# Reshaping a nanobody against bS18-alanine N-acetyltransferase, one candidate at a time

The target is ribosomal protein bS18-alanine N-acetyltransferase from Leeia, and the sequence shown may be one domain of it.

Target sequence: MSTPQIQRLGQHDLDALVELDAAAGPWPWNRNQFQGSLELGDRVYGYVQDGELLAFAIIQPVLDEASLLNIAVAASQQGQGIARTFLRSLLTTLAAEGIHKVFLEVRASNQPARALYTRLGFQSAGVRRNYYPIHGGREDADCMVLQLEAA

Starting nanobody, numbered like the target straight along the chain: QVQLQESGGGLVQAGDSLRLSCTTSGSTFYINTFGWFRQAPGEEREFGASINRFGSTEYADSVKGRFTISRDNAKNTVYLQMNSLKAEDTAVYYCAAGRPHGGGLIGDVDYWGQGTQVTVSS

Computed backbone of the complex, before any changes:
């Protein structure tokens, strides 16, 4: 098996992105959100091994800052540290491209993701109350920020 | 910087319709969500409606079905169509904008407009 590599994804990958996210967790993006990101010029990165999409991330760059809009690991690949490895490599790529700061929002209830982000150096910077819909209500988002070195 | 300027407020009768406009200027390419909040006399400012960069909308229960938020990117304008107005809709209406990363609805506001008064008489 080859080493997974980061590559940019595009419109041809839309079906794969939708399918992967739908199977990956309880709150997937719908097709319109993926299509919107592609049309609006967000950077869509895939973590690819032997033609198989293991994970993806969607990055919205703004000047020398970026937002991580969505990240998911294929359901069959979860629990193997892939999100950590992929995100660490992606952050290195963003720093090389001149990004100095990365923002994200994460559901307050998503402790595994919050733990991952904390291990990678993200720090909580606030709470957006009632930000995410849930069945029958809304939940808060933890807003996290990472400063990238020497970019 | 982002600047927001509301217009279209005024005095109307219960049951009337009114359309608010919010013209945006400045560097708006990083703004993911626009919204409308309102503040009645003696009350805290409350969420009314929002629309994100993908066109998804959210409404407070008190206005759902009567208010419609929309945006026209070519005109840099966000609208609030208010139908079937009631006396309790009397408030100062504020245009709002934010960077809710991840494309979500506006929860924290980065930029506020100055507000426009809407008064609904019975």
């Amino acid at each position: 098996m080859s080493t997974p590599q980061i590559q940019r994804l595009g419109q041809h990958d839309l079906d794969a992105l939708v399918e992967l996210d739908a199977a990956a967790g309880p709150w997937p993006w719908n097709r319109n959100q993926f299509q919107g990101s592609l049309e609006l010029g967000d950077r869509v990165y895939g973590y690819v091994q032997d033609g198989e999409l293991l994970a993806f991330a969607i990055i919205q760059p703004v000047l020398d800052e970026a937002s991580l809009l969505n990240i998911a690991v294929a359901a069959s690949q979860q629990g193997q540290g892939i999100a950590r490895t992929f995100l660490r490599s992606l952050l290195t790529t963003l720093a090389a491209e001149g990004i100095h700061k990365v923002f994200l929002e994460v559901r307050a209830s998503n402790q595994p993701a919050r733990a991952l982000y904390t291990r990678l150096g993200f720090q909580s910077a606030g709470v957006r109350r009632n930000y995410y819909p849930i069945h029958g209500g809304r939940e808060d988002a933890d807003c996290m920020v990472l400063q990238l070195e020497a970019a | 910087q982002v600047q927001l300027q509301e217009s279209g407020g005024g005095l109307v009768q219960a049951g009337d319709s009114l359309r608010l406009s919010c013209t945006t200027s400045g560097s708006t390419f990083y703004i993911n969500t626009f919204g409308w909040f309102r503040q009645a006399p003696g009350e805290e400012r409350e969420f009314g409606a929002s629309i994100n960069r993908f066109g998804s909308t959210e409404y407070a229960d008190s206005v759902k079905g009567r208010f419609t938020i929309s945006r026209d990117n070519a005109k840099n304008t966000v609208y609030l169509q208010m139908n079937s107005l009631k006396a309790e809709d009397t408030a100062v209406y504020y245009c709002a904008a934010g960077r809710p990363h991840g494309g979500g609805l506006i929860g924290d506001v980065d930029y506020w407009g100055q507000g426009t008064q809407v008064t609904v008489s019975s």

Everything here is computed, not measured: the structures are models, and the effect of each mutation is inferred from how a structure prediction model scores the interface.

## Candidate 1: Phe29Val + Phe54Ser

The thing to know about Phe29Val + Phe54Ser is that the pair is predicted to weaken the interaction with the target. Phe29 sits in the binder's first binding loop, CDR1, and Phe54 in its second, CDR2. Both mutations shrink a large aromatic side chain. The model can't place either version of the binder reliably, so there are no contacts to explain the loss, and we can't say which mutation matters more. The starting design remains the best design so far.

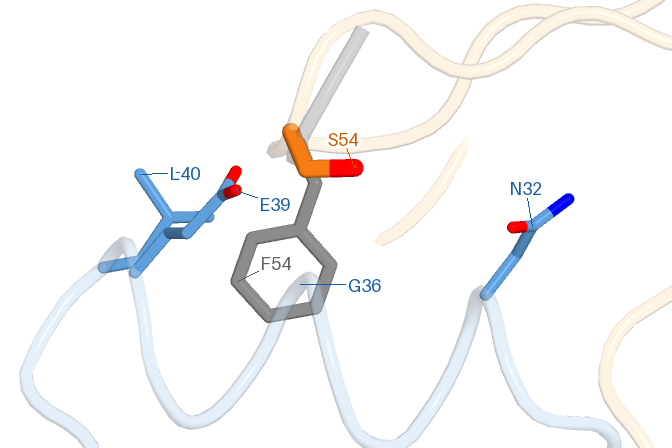
Phe54Ser near the target's Asn32, Gly36, Glu39 and Leu40 (blue), with the old side chain in gray, the new one in orange and the old binder laid onto the new pose. Dashes in these pictures mark polar contacts in a single prediction; only those that persist from model to model count as bonds in the text.

## Candidate 2: Ser56Glu

In comparison to the best design so far, the binder carrying Ser56Glu shows a predicted gain in affinity for the target. Position 56 is in CDR2. What Ser56 did is unclear, because the earlier pose is unreliable. Glu56 now hydrogen-bonds to the target's Gln33 and rests against it. A likely reason for the gain is that glutamate is longer than serine and still polar, which suits a polar partner like glutamine. Ser56Glu is carried forward.

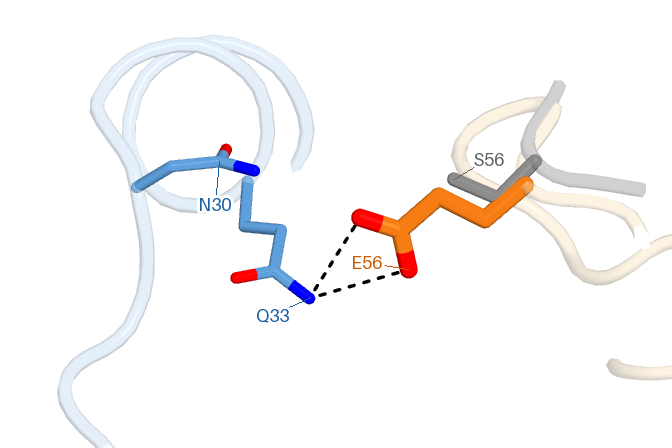
Ser56Glu beside the target's Asn30 and Gln33.

## Candidate 3: Glu58Asp + Asp108Asn

With Glu58Asp + Asp108Asn, the association of this binder with the target seems, by prediction, to hold at about the same level. In CDR2, Glu58 forms a salt bridge with the target's Arg138. Asp58 has the same charge on a shorter side chain, and makes no lasting contact. In CDR3, the third binding loop, residue 108 keeps its backbone hydrogen bond to the target's Arg128, while its side chain moves from Arg128 to Tyr131. Perhaps the Glu58 salt bridge counts for little, but two mutations together could also offset each other. Neither is kept.

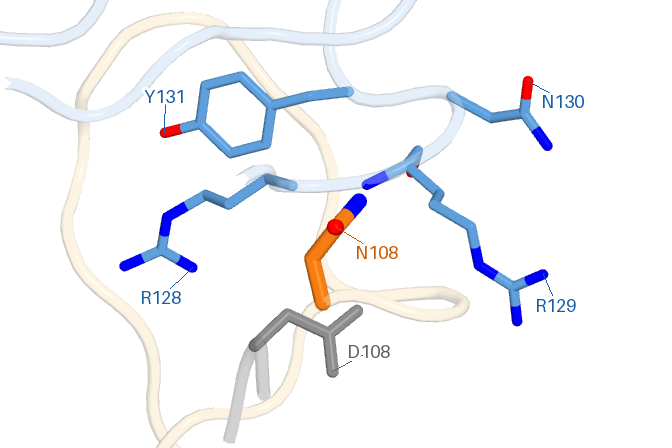
Asp108Asn beside the target's Arg128, Arg129, Asn130 and Tyr131.

## Candidate 4: Phe54Leu

Next up is Phe54Leu, on its own. Predicted call: reduces binding, and by a large margin. In the best design so far, Phe54 sits against the target's Trp29, Gln33, Gly36 and Leu40, and its backbone hydrogen-bonds to Asn32. With leucine there, the model no longer places the binder reliably. Leucine is greasy too, so the likely shortfall is its smaller size and missing aromatic ring. Phe54 stays.

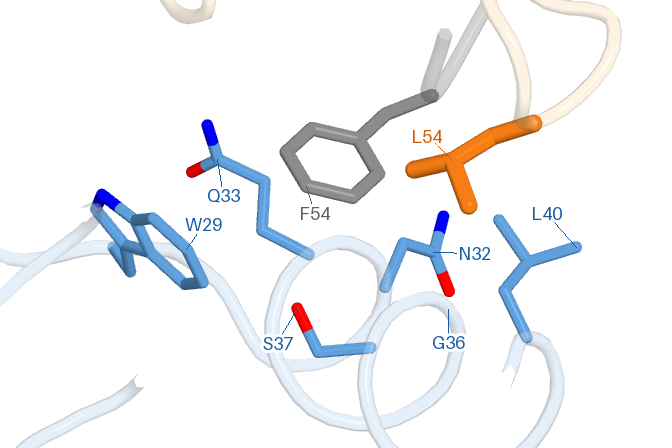
Phe54Leu against the target's Trp29, Asn32, Gln33, Gly36, Ser37 and Leu40.

## Candidate 5: Phe54Lys

Picture the target bound by the Phe54Lys variant, which is predicted to associate far less readily than the best design so far. The contacts at stake are the same: Trp29, Gln33, Gly36 and Leu40 on the target, plus the backbone hydrogen bond to Asn32. Again the pose becomes unreliable. Lysine is long enough to reach, but it is charged, which probably suits Trp29 and Leu40 poorly. Phe54 stays once more.

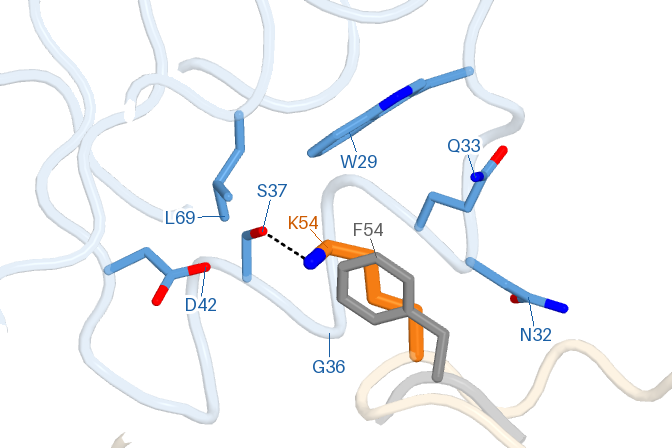
Phe54Lys near the target's Trp29, Asn32, Gln33, Gly36, Ser37, Asp42 and Leu69.

## Candidate 6: Arg53Tyr + Phe54Leu + Pro100Val

Predicted affinity for the Arg53Tyr + Phe54Leu + Pro100Val variant goes down, and steeply. Before the change, Arg53 in CDR2 lies against the target's Leu40 and forms a salt bridge with Asp42. Pro100 in CDR3 only grazes Gln60, Ser67 and Glu105. None of the replacements has a reliable pose. Phe54Leu was already predicted to be very costly alone, so it may account for much of this, and the other two mutations can't be judged. The best design so far is unchanged.

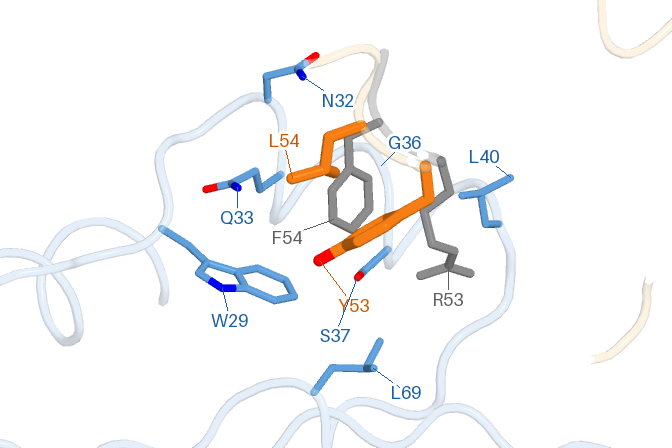
Arg53Tyr and Phe54Leu, laid onto the earlier design's pose, near the target's Trp29, Asn32, Gln33, Gly36, Ser37, Leu40 and Leu69.

## Candidate 7: Arg53Ser + Phe54Trp

The thing to know about Arg53Ser + Phe54Trp is that the pair is predicted to weaken the interaction with the target greatly. Serine has no charge to offer the target's Asp42, so the salt bridge from Arg53 can't survive. Tryptophan at 54 is still aromatic, but bulkier than phenylalanine, and the model finds no reliable pose for it. Either mutation could be the cause. Arg53 and Phe54 both stay.

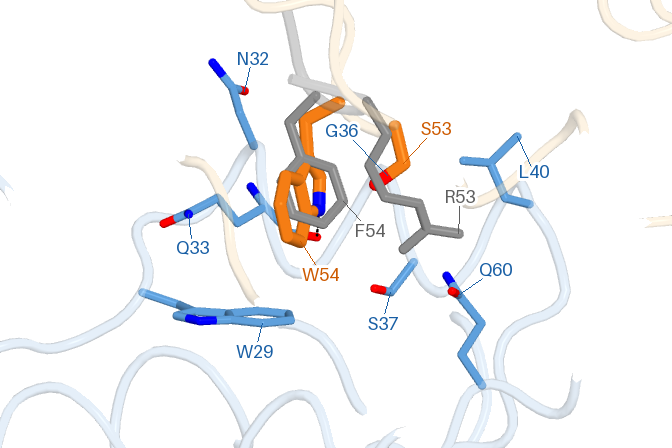
Arg53Ser and Phe54Trp near the target's Trp29, Asn32, Gln33, Gly36, Ser37, Leu40 and Gln60.

## Candidate 8: Gly55Asn + Gly102Tyr

In comparison to the best design so far, the binder carrying Gly55Asn + Gly102Tyr shows a predicted gain in affinity for the target. Neither glycine makes a lasting contact beforehand, and Asn55, in CDR2, doesn't either. Tyr102, in CDR3, is different: it rests against the target's Tyr131, Tyr132 and Pro133, and its backbone hydrogen-bonds to Tyr131. Nearby, the binder's Pro100 now sits against Arg128. The contacts point to Tyr102, whose aromatic ring suits that surface, though the two mutations were never separated. Both are carried forward.

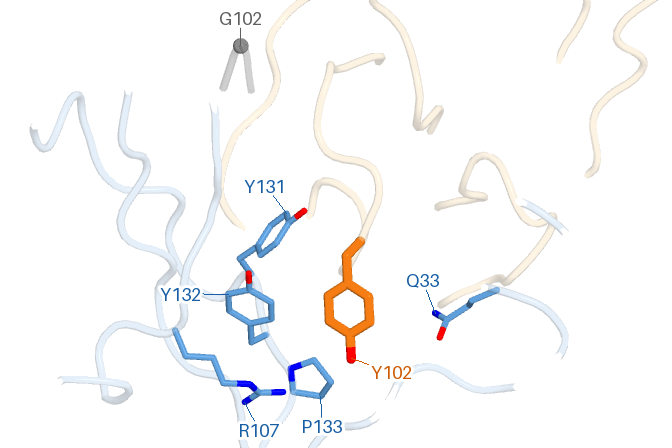
Gly102Tyr beside the target's Gln33, Arg107, Tyr131, Tyr132 and Pro133, with the old binder laid onto the new pose.

## Candidate 9: Pro100Leu + His101Trp + Ile106Tyr

With Pro100Leu + His101Trp + Ile106Tyr, the association of this binder with the target seems, by prediction, to improve by a large margin. All three positions are in CDR3. Leu100 keeps Pro100's contacts with the target's Arg128 and Tyr131 and adds Glu105. His101 touched Trp29 and Leu69; Trp101 touches Trp29 and Gln33. Tyr106 stays against Arg138, as Ile106 did. The binder's Gly103 also gains a backbone hydrogen bond to Tyr131.

There are losses too: Phe29 lets go of Val62 and Leu63, and Glu58 loses its salt bridge with Arg138. The larger side chains probably cover more of the target, but the credit can't be divided among them. All three are carried forward.

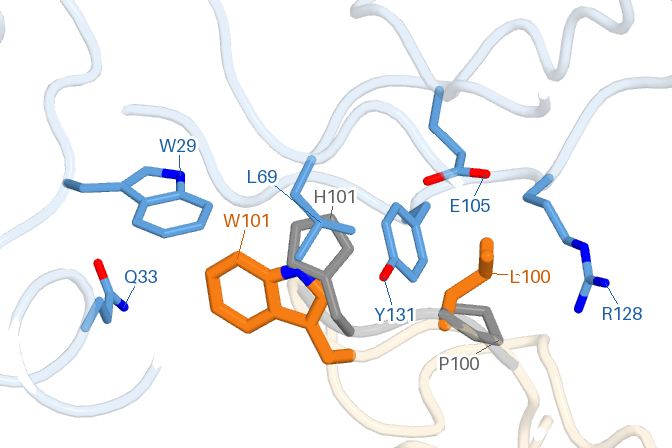
Pro100Leu and His101Trp beside the target's Trp29, Gln33, Leu69, Glu105, Arg128 and Tyr131.

## Candidate 10: Trp101Leu + Gly103Ala

Now Trp101Leu + Gly103Ala. Predicted call: reduces binding, by a large margin. Leu101 still touches the target's Trp29 and makes a backbone hydrogen bond to Tyr131, but it loses Gln33. Gly103 had backbone hydrogen bonds to Tyr131 and Arg138; Ala103 only brushes them. Elsewhere, Phe29 regains Val62 and Glu56 hydrogen-bonds to Asn32, evidently not enough to compensate. Leucine is smaller than tryptophan, which may matter, but this pair can't separate the two positions. Neither mutation is kept.

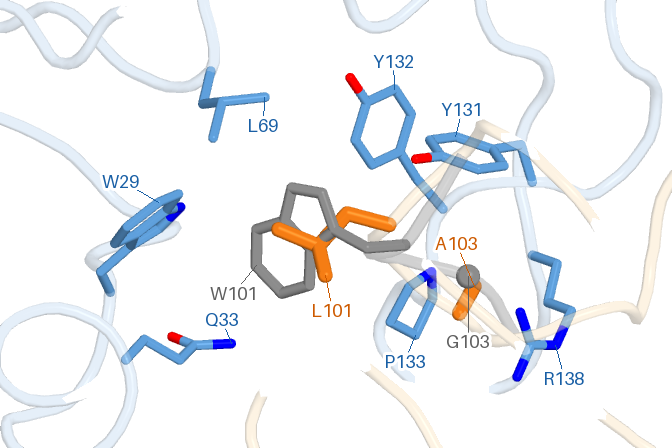
Trp101Leu and Gly103Ala near the target's Trp29, Gln33, Leu69, Tyr131, Tyr132, Pro133 and Arg138.

## Candidate 11: Trp101Ala

Here is the target bound by the Trp101Ala variant, which is predicted to associate far less readily than the best design so far. Trp101 covers the target's Trp29 and Gln33; Ala101 touches only Leu69. Phe29 returns to Val62 and Leu63, and Glu58 recovers its salt bridge with Arg138, yet the prediction still falls sharply. This mutation stands alone, so the loss belongs to position 101, most likely because alanine is far too small to replace tryptophan. Trp101 stays.

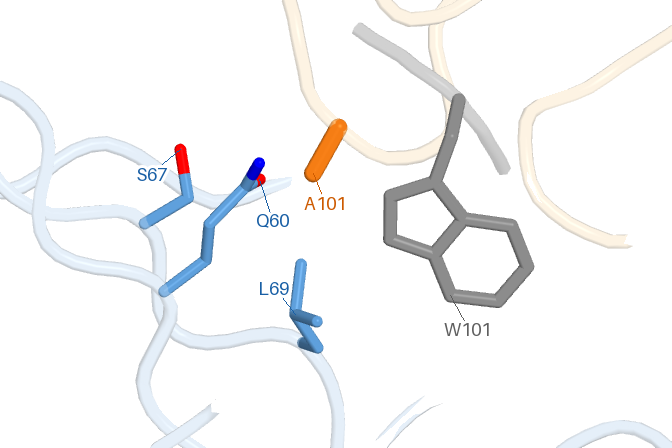
Trp101Ala near the target's Gln60, Ser67 and Leu69, with the old binder laid onto the new pose.

## Candidate 12: Phe29Ala + Gly98Asp

Predicted affinity for the Phe29Ala + Gly98Asp variant goes up. In CDR1, Phe29 only skims the target's Gln60, Val62 and Leu63, and Ala29 does much the same with the first two. In CDR3, Gly98 touches nothing lasting, while Asp98 forms a salt bridge with the target's Arg128. The neighboring Tyr30 also gains a hydrogen bond to Glu65. Opposite charges make Asp98 the likelier source of the gain, but the pair was never split. Both mutations are carried forward.

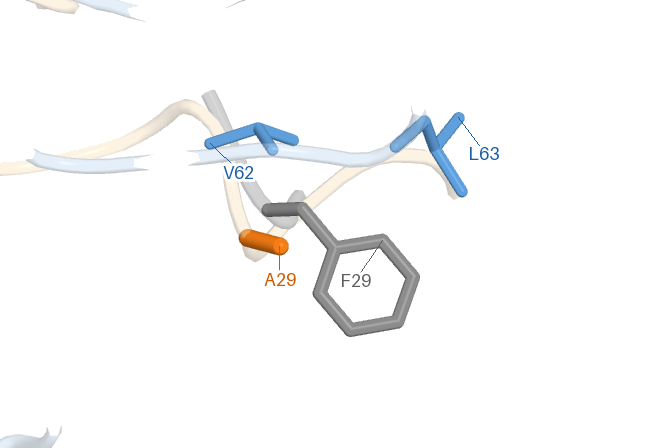
Phe29Ala beside the target's Val62 and Leu63.

## Candidate 13: Trp101Tyr + Asp108Tyr

The thing to know about Trp101Tyr + Asp108Tyr is that the pair is predicted to weaken the interaction with the target. Tyr101 makes plenty of contacts: it hydrogen-bonds to the target's Trp29 and to the backbone of Leu69, and lies against both residues. It gives up Gln33 and the backbone hydrogen bond to Tyr131. Residue 108 rests against Arg128 before and after, but tyrosine removes a negative charge beside that arginine, which may contribute. The two effects can't be separated, and neither mutation is kept.

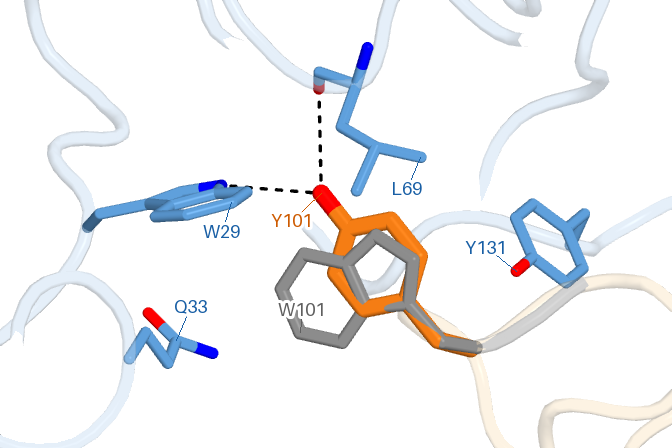
Trp101Tyr beside the target's Trp29, Gln33, Leu69 and Tyr131.

## Candidate 14: Tyr30Lys + Asp98Phe

In comparison to the best design so far, the binder carrying Tyr30Lys + Asp98Phe shows a large predicted loss of affinity for the target. Lys30 still lies against the target's Val62 but drops the hydrogen bond to Glu65. Phe98 has no charge, so the salt bridge with Arg128 is gone, and nothing lasting replaces it. Gly103 also loses its backbone hydrogen bonds to Tyr131 and Arg138. Small gains, Ala29 against Val62 and Glu56 to Asn30, don't offset this. Both original residues stay.

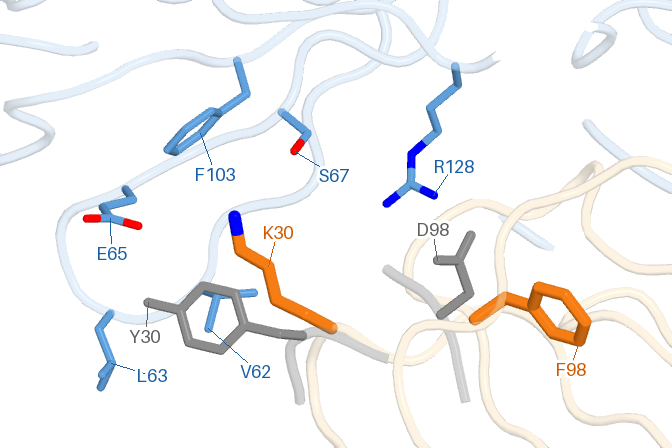
Tyr30Lys and Asp98Phe near the target's Val62, Leu63, Glu65, Ser67, Phe103 and Arg128.

## Candidate 15: Leu100Glu + Tyr102His + Tyr106Ile

With Leu100Glu + Tyr102His + Tyr106Ile, the association of this binder with the target seems, by prediction, to deteriorate badly. Glu100 keeps Leu100's neighbors and gains a salt bridge with the target's Arg128, but it also sits near Glu105, where two negative charges should repel. His102 hydrogen-bonds to Tyr131 and touches Tyr132, but loses Pro133. Ile106 still rests against Arg138. Gly103 loses its hydrogen bond to Tyr131, while Tyr30 moves against Glu65. No single mutation can be blamed, and none is kept.

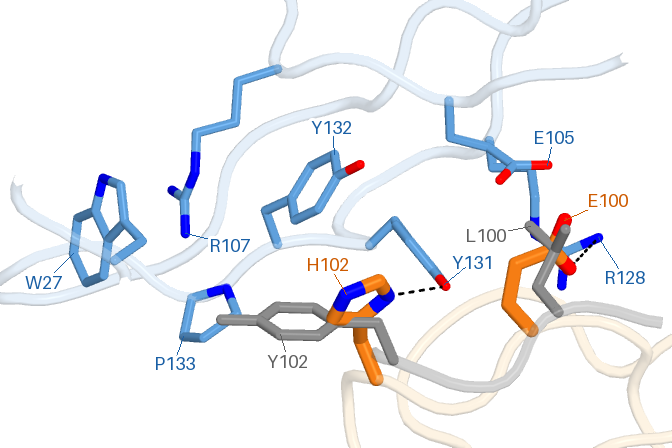
Leu100Glu and Tyr102His near the target's Trp27, Glu105, Arg107, Arg128, Tyr131, Tyr132 and Pro133.

## Candidate 16: Phe54Ile + Arg99Trp

On to Phe54Ile + Arg99Trp. Predicted call: reduces binding, by a large margin. Ile54 holds on to the target's Gln33 and Gly36 but loses Trp29, Leu40 and the backbone hydrogen bond to Asn32, plausibly because it is smaller and not aromatic. Arg99, in CDR3, sits uneasily near the target's Arg128, positive beside positive. Trp99 removes that repulsion and meets Phe103 and Glu105, yet the pair still does badly. Trp101 trades Gln33 for Leu69, and Gly103 loses both its hydrogen bonds. Neither mutation is kept.

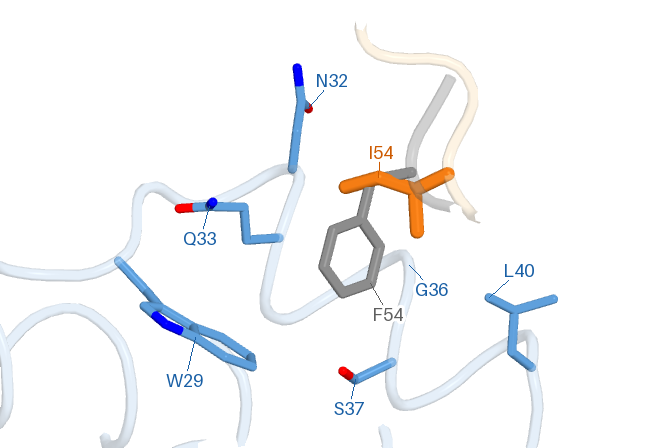
Phe54Ile against the target's Trp29, Asn32, Gln33, Gly36, Ser37 and Leu40.

## Candidate 17: Asp98Glu + Leu100Ile

Consider the target bound by the Asp98Glu + Leu100Ile variant, which is predicted to associate far less readily than the best design so far. These are gentle swaps, and the direct contacts survive: Glu98 keeps the salt bridge with Arg128, and Ile100 still touches Glu105, Arg128 and Tyr131. What disappears is next door, where Trp101 and Gly103 both lose backbone hydrogen bonds to Tyr131. That may be part of the answer, but the contacts don't fully explain so large a drop. Asp98 and Leu100 stay.

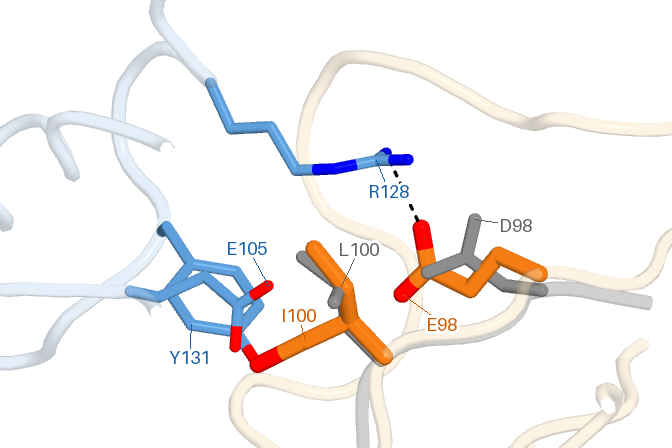
Asp98Glu and Leu100Ile beside the target's Glu105, Arg128 and Tyr131.

## Candidate 18: Asp98Ser + Tyr102Pro + Tyr106Arg

Predicted affinity for the Asp98Ser + Tyr102Pro + Tyr106Arg variant goes down, again by a large margin. Ser98 is uncharged and merely grazes Arg128. Pro102 keeps the backbone hydrogen bond to Tyr131 but loses the side chain's contacts with Tyr131, Tyr132 and Pro133. Arg106 stays against Arg138, where two positive charges should repel. Phe54 also lets go of Trp29, and Gly103 of Tyr131. New contacts from Glu56 to Asn30 and Asn32, and from Trp101 to Leu69, don't rescue it. None of the three is kept.

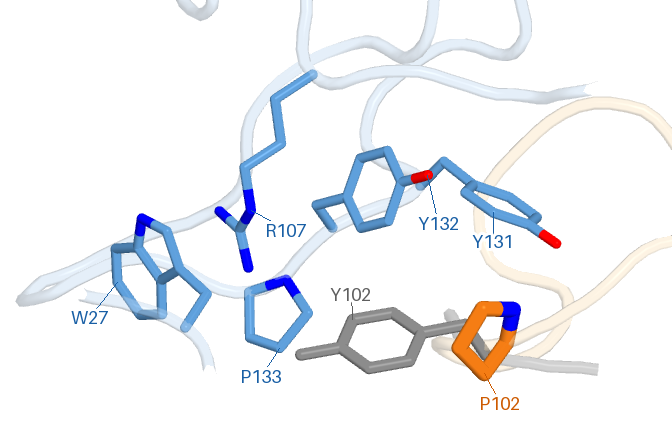
Tyr102Pro near the target's Trp27, Arg107, Tyr131, Tyr132 and Pro133.

## The best design overall

The overall best is candidate 12, predicted to bind far better than the starting design. It carries Phe29Ala, Gly55Asn, Ser56Glu, Gly98Asp, Pro100Leu, His101Trp, Gly102Tyr and Ile106Tyr.

Final sequence: QVQLQESGGGLVQAGDSLRLSCTTSGSTAYINTFGWFRQAPGEEREFGASINRFNETEYADSVKGRFTISRDNAKNTVYLQMNSLKAEDTAVYYCAADRLWYGGLYGDVDYWGQGTQVTVSS

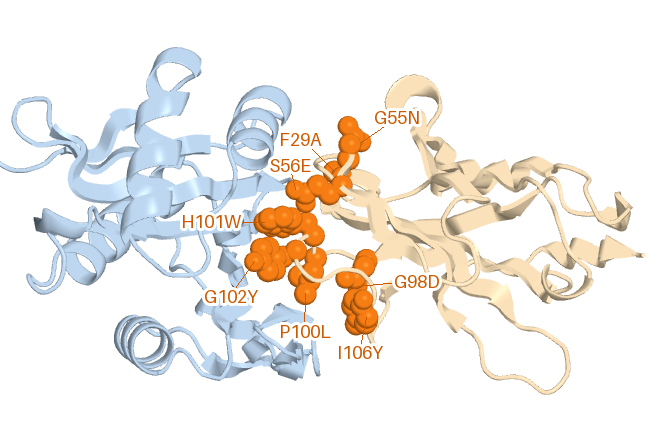
The whole final complex, with the target in pale blue, the binder in pale orange and the side chains that differ from the start as orange spheres.

## What this target wants from a binder

The predictions favor two anchors above all. Position 54 wants phenylalanine, set against the target's Trp29, Gln33, Gly36 and Leu40: leucine and lysine each fail alone, and serine, isoleucine and tryptophan fail in company. Position 101 wants tryptophan, over Trp29 and Gln33: alanine fails alone, and leucine and tyrosine fail alongside other mutations. Position 56 favors glutamate, facing Gln33, and that gain was isolated.

The rest is less certain, because the mutations came in groups. Aspartate at 98 looks useful opposite Arg128, and even glutamate, with the same charge, was in a losing pair. Leucine at 100 and tyrosines at 102 and 106 arrived with gains, and every later replacement sat in a losing combination. Arg53, opposite Asp42, Tyr30, near Glu65, and Gly103, with its backbone hydrogen bonds, also look worth keeping. Positions 29, 55, 58, 99 and 108 remain unresolved.

As for what to avoid, the predictions speak most clearly against shrinking Trp101 or replacing Phe54. More tentatively, they advise against placing positive charge near Arg128 or Arg138, or negative charge near Glu105.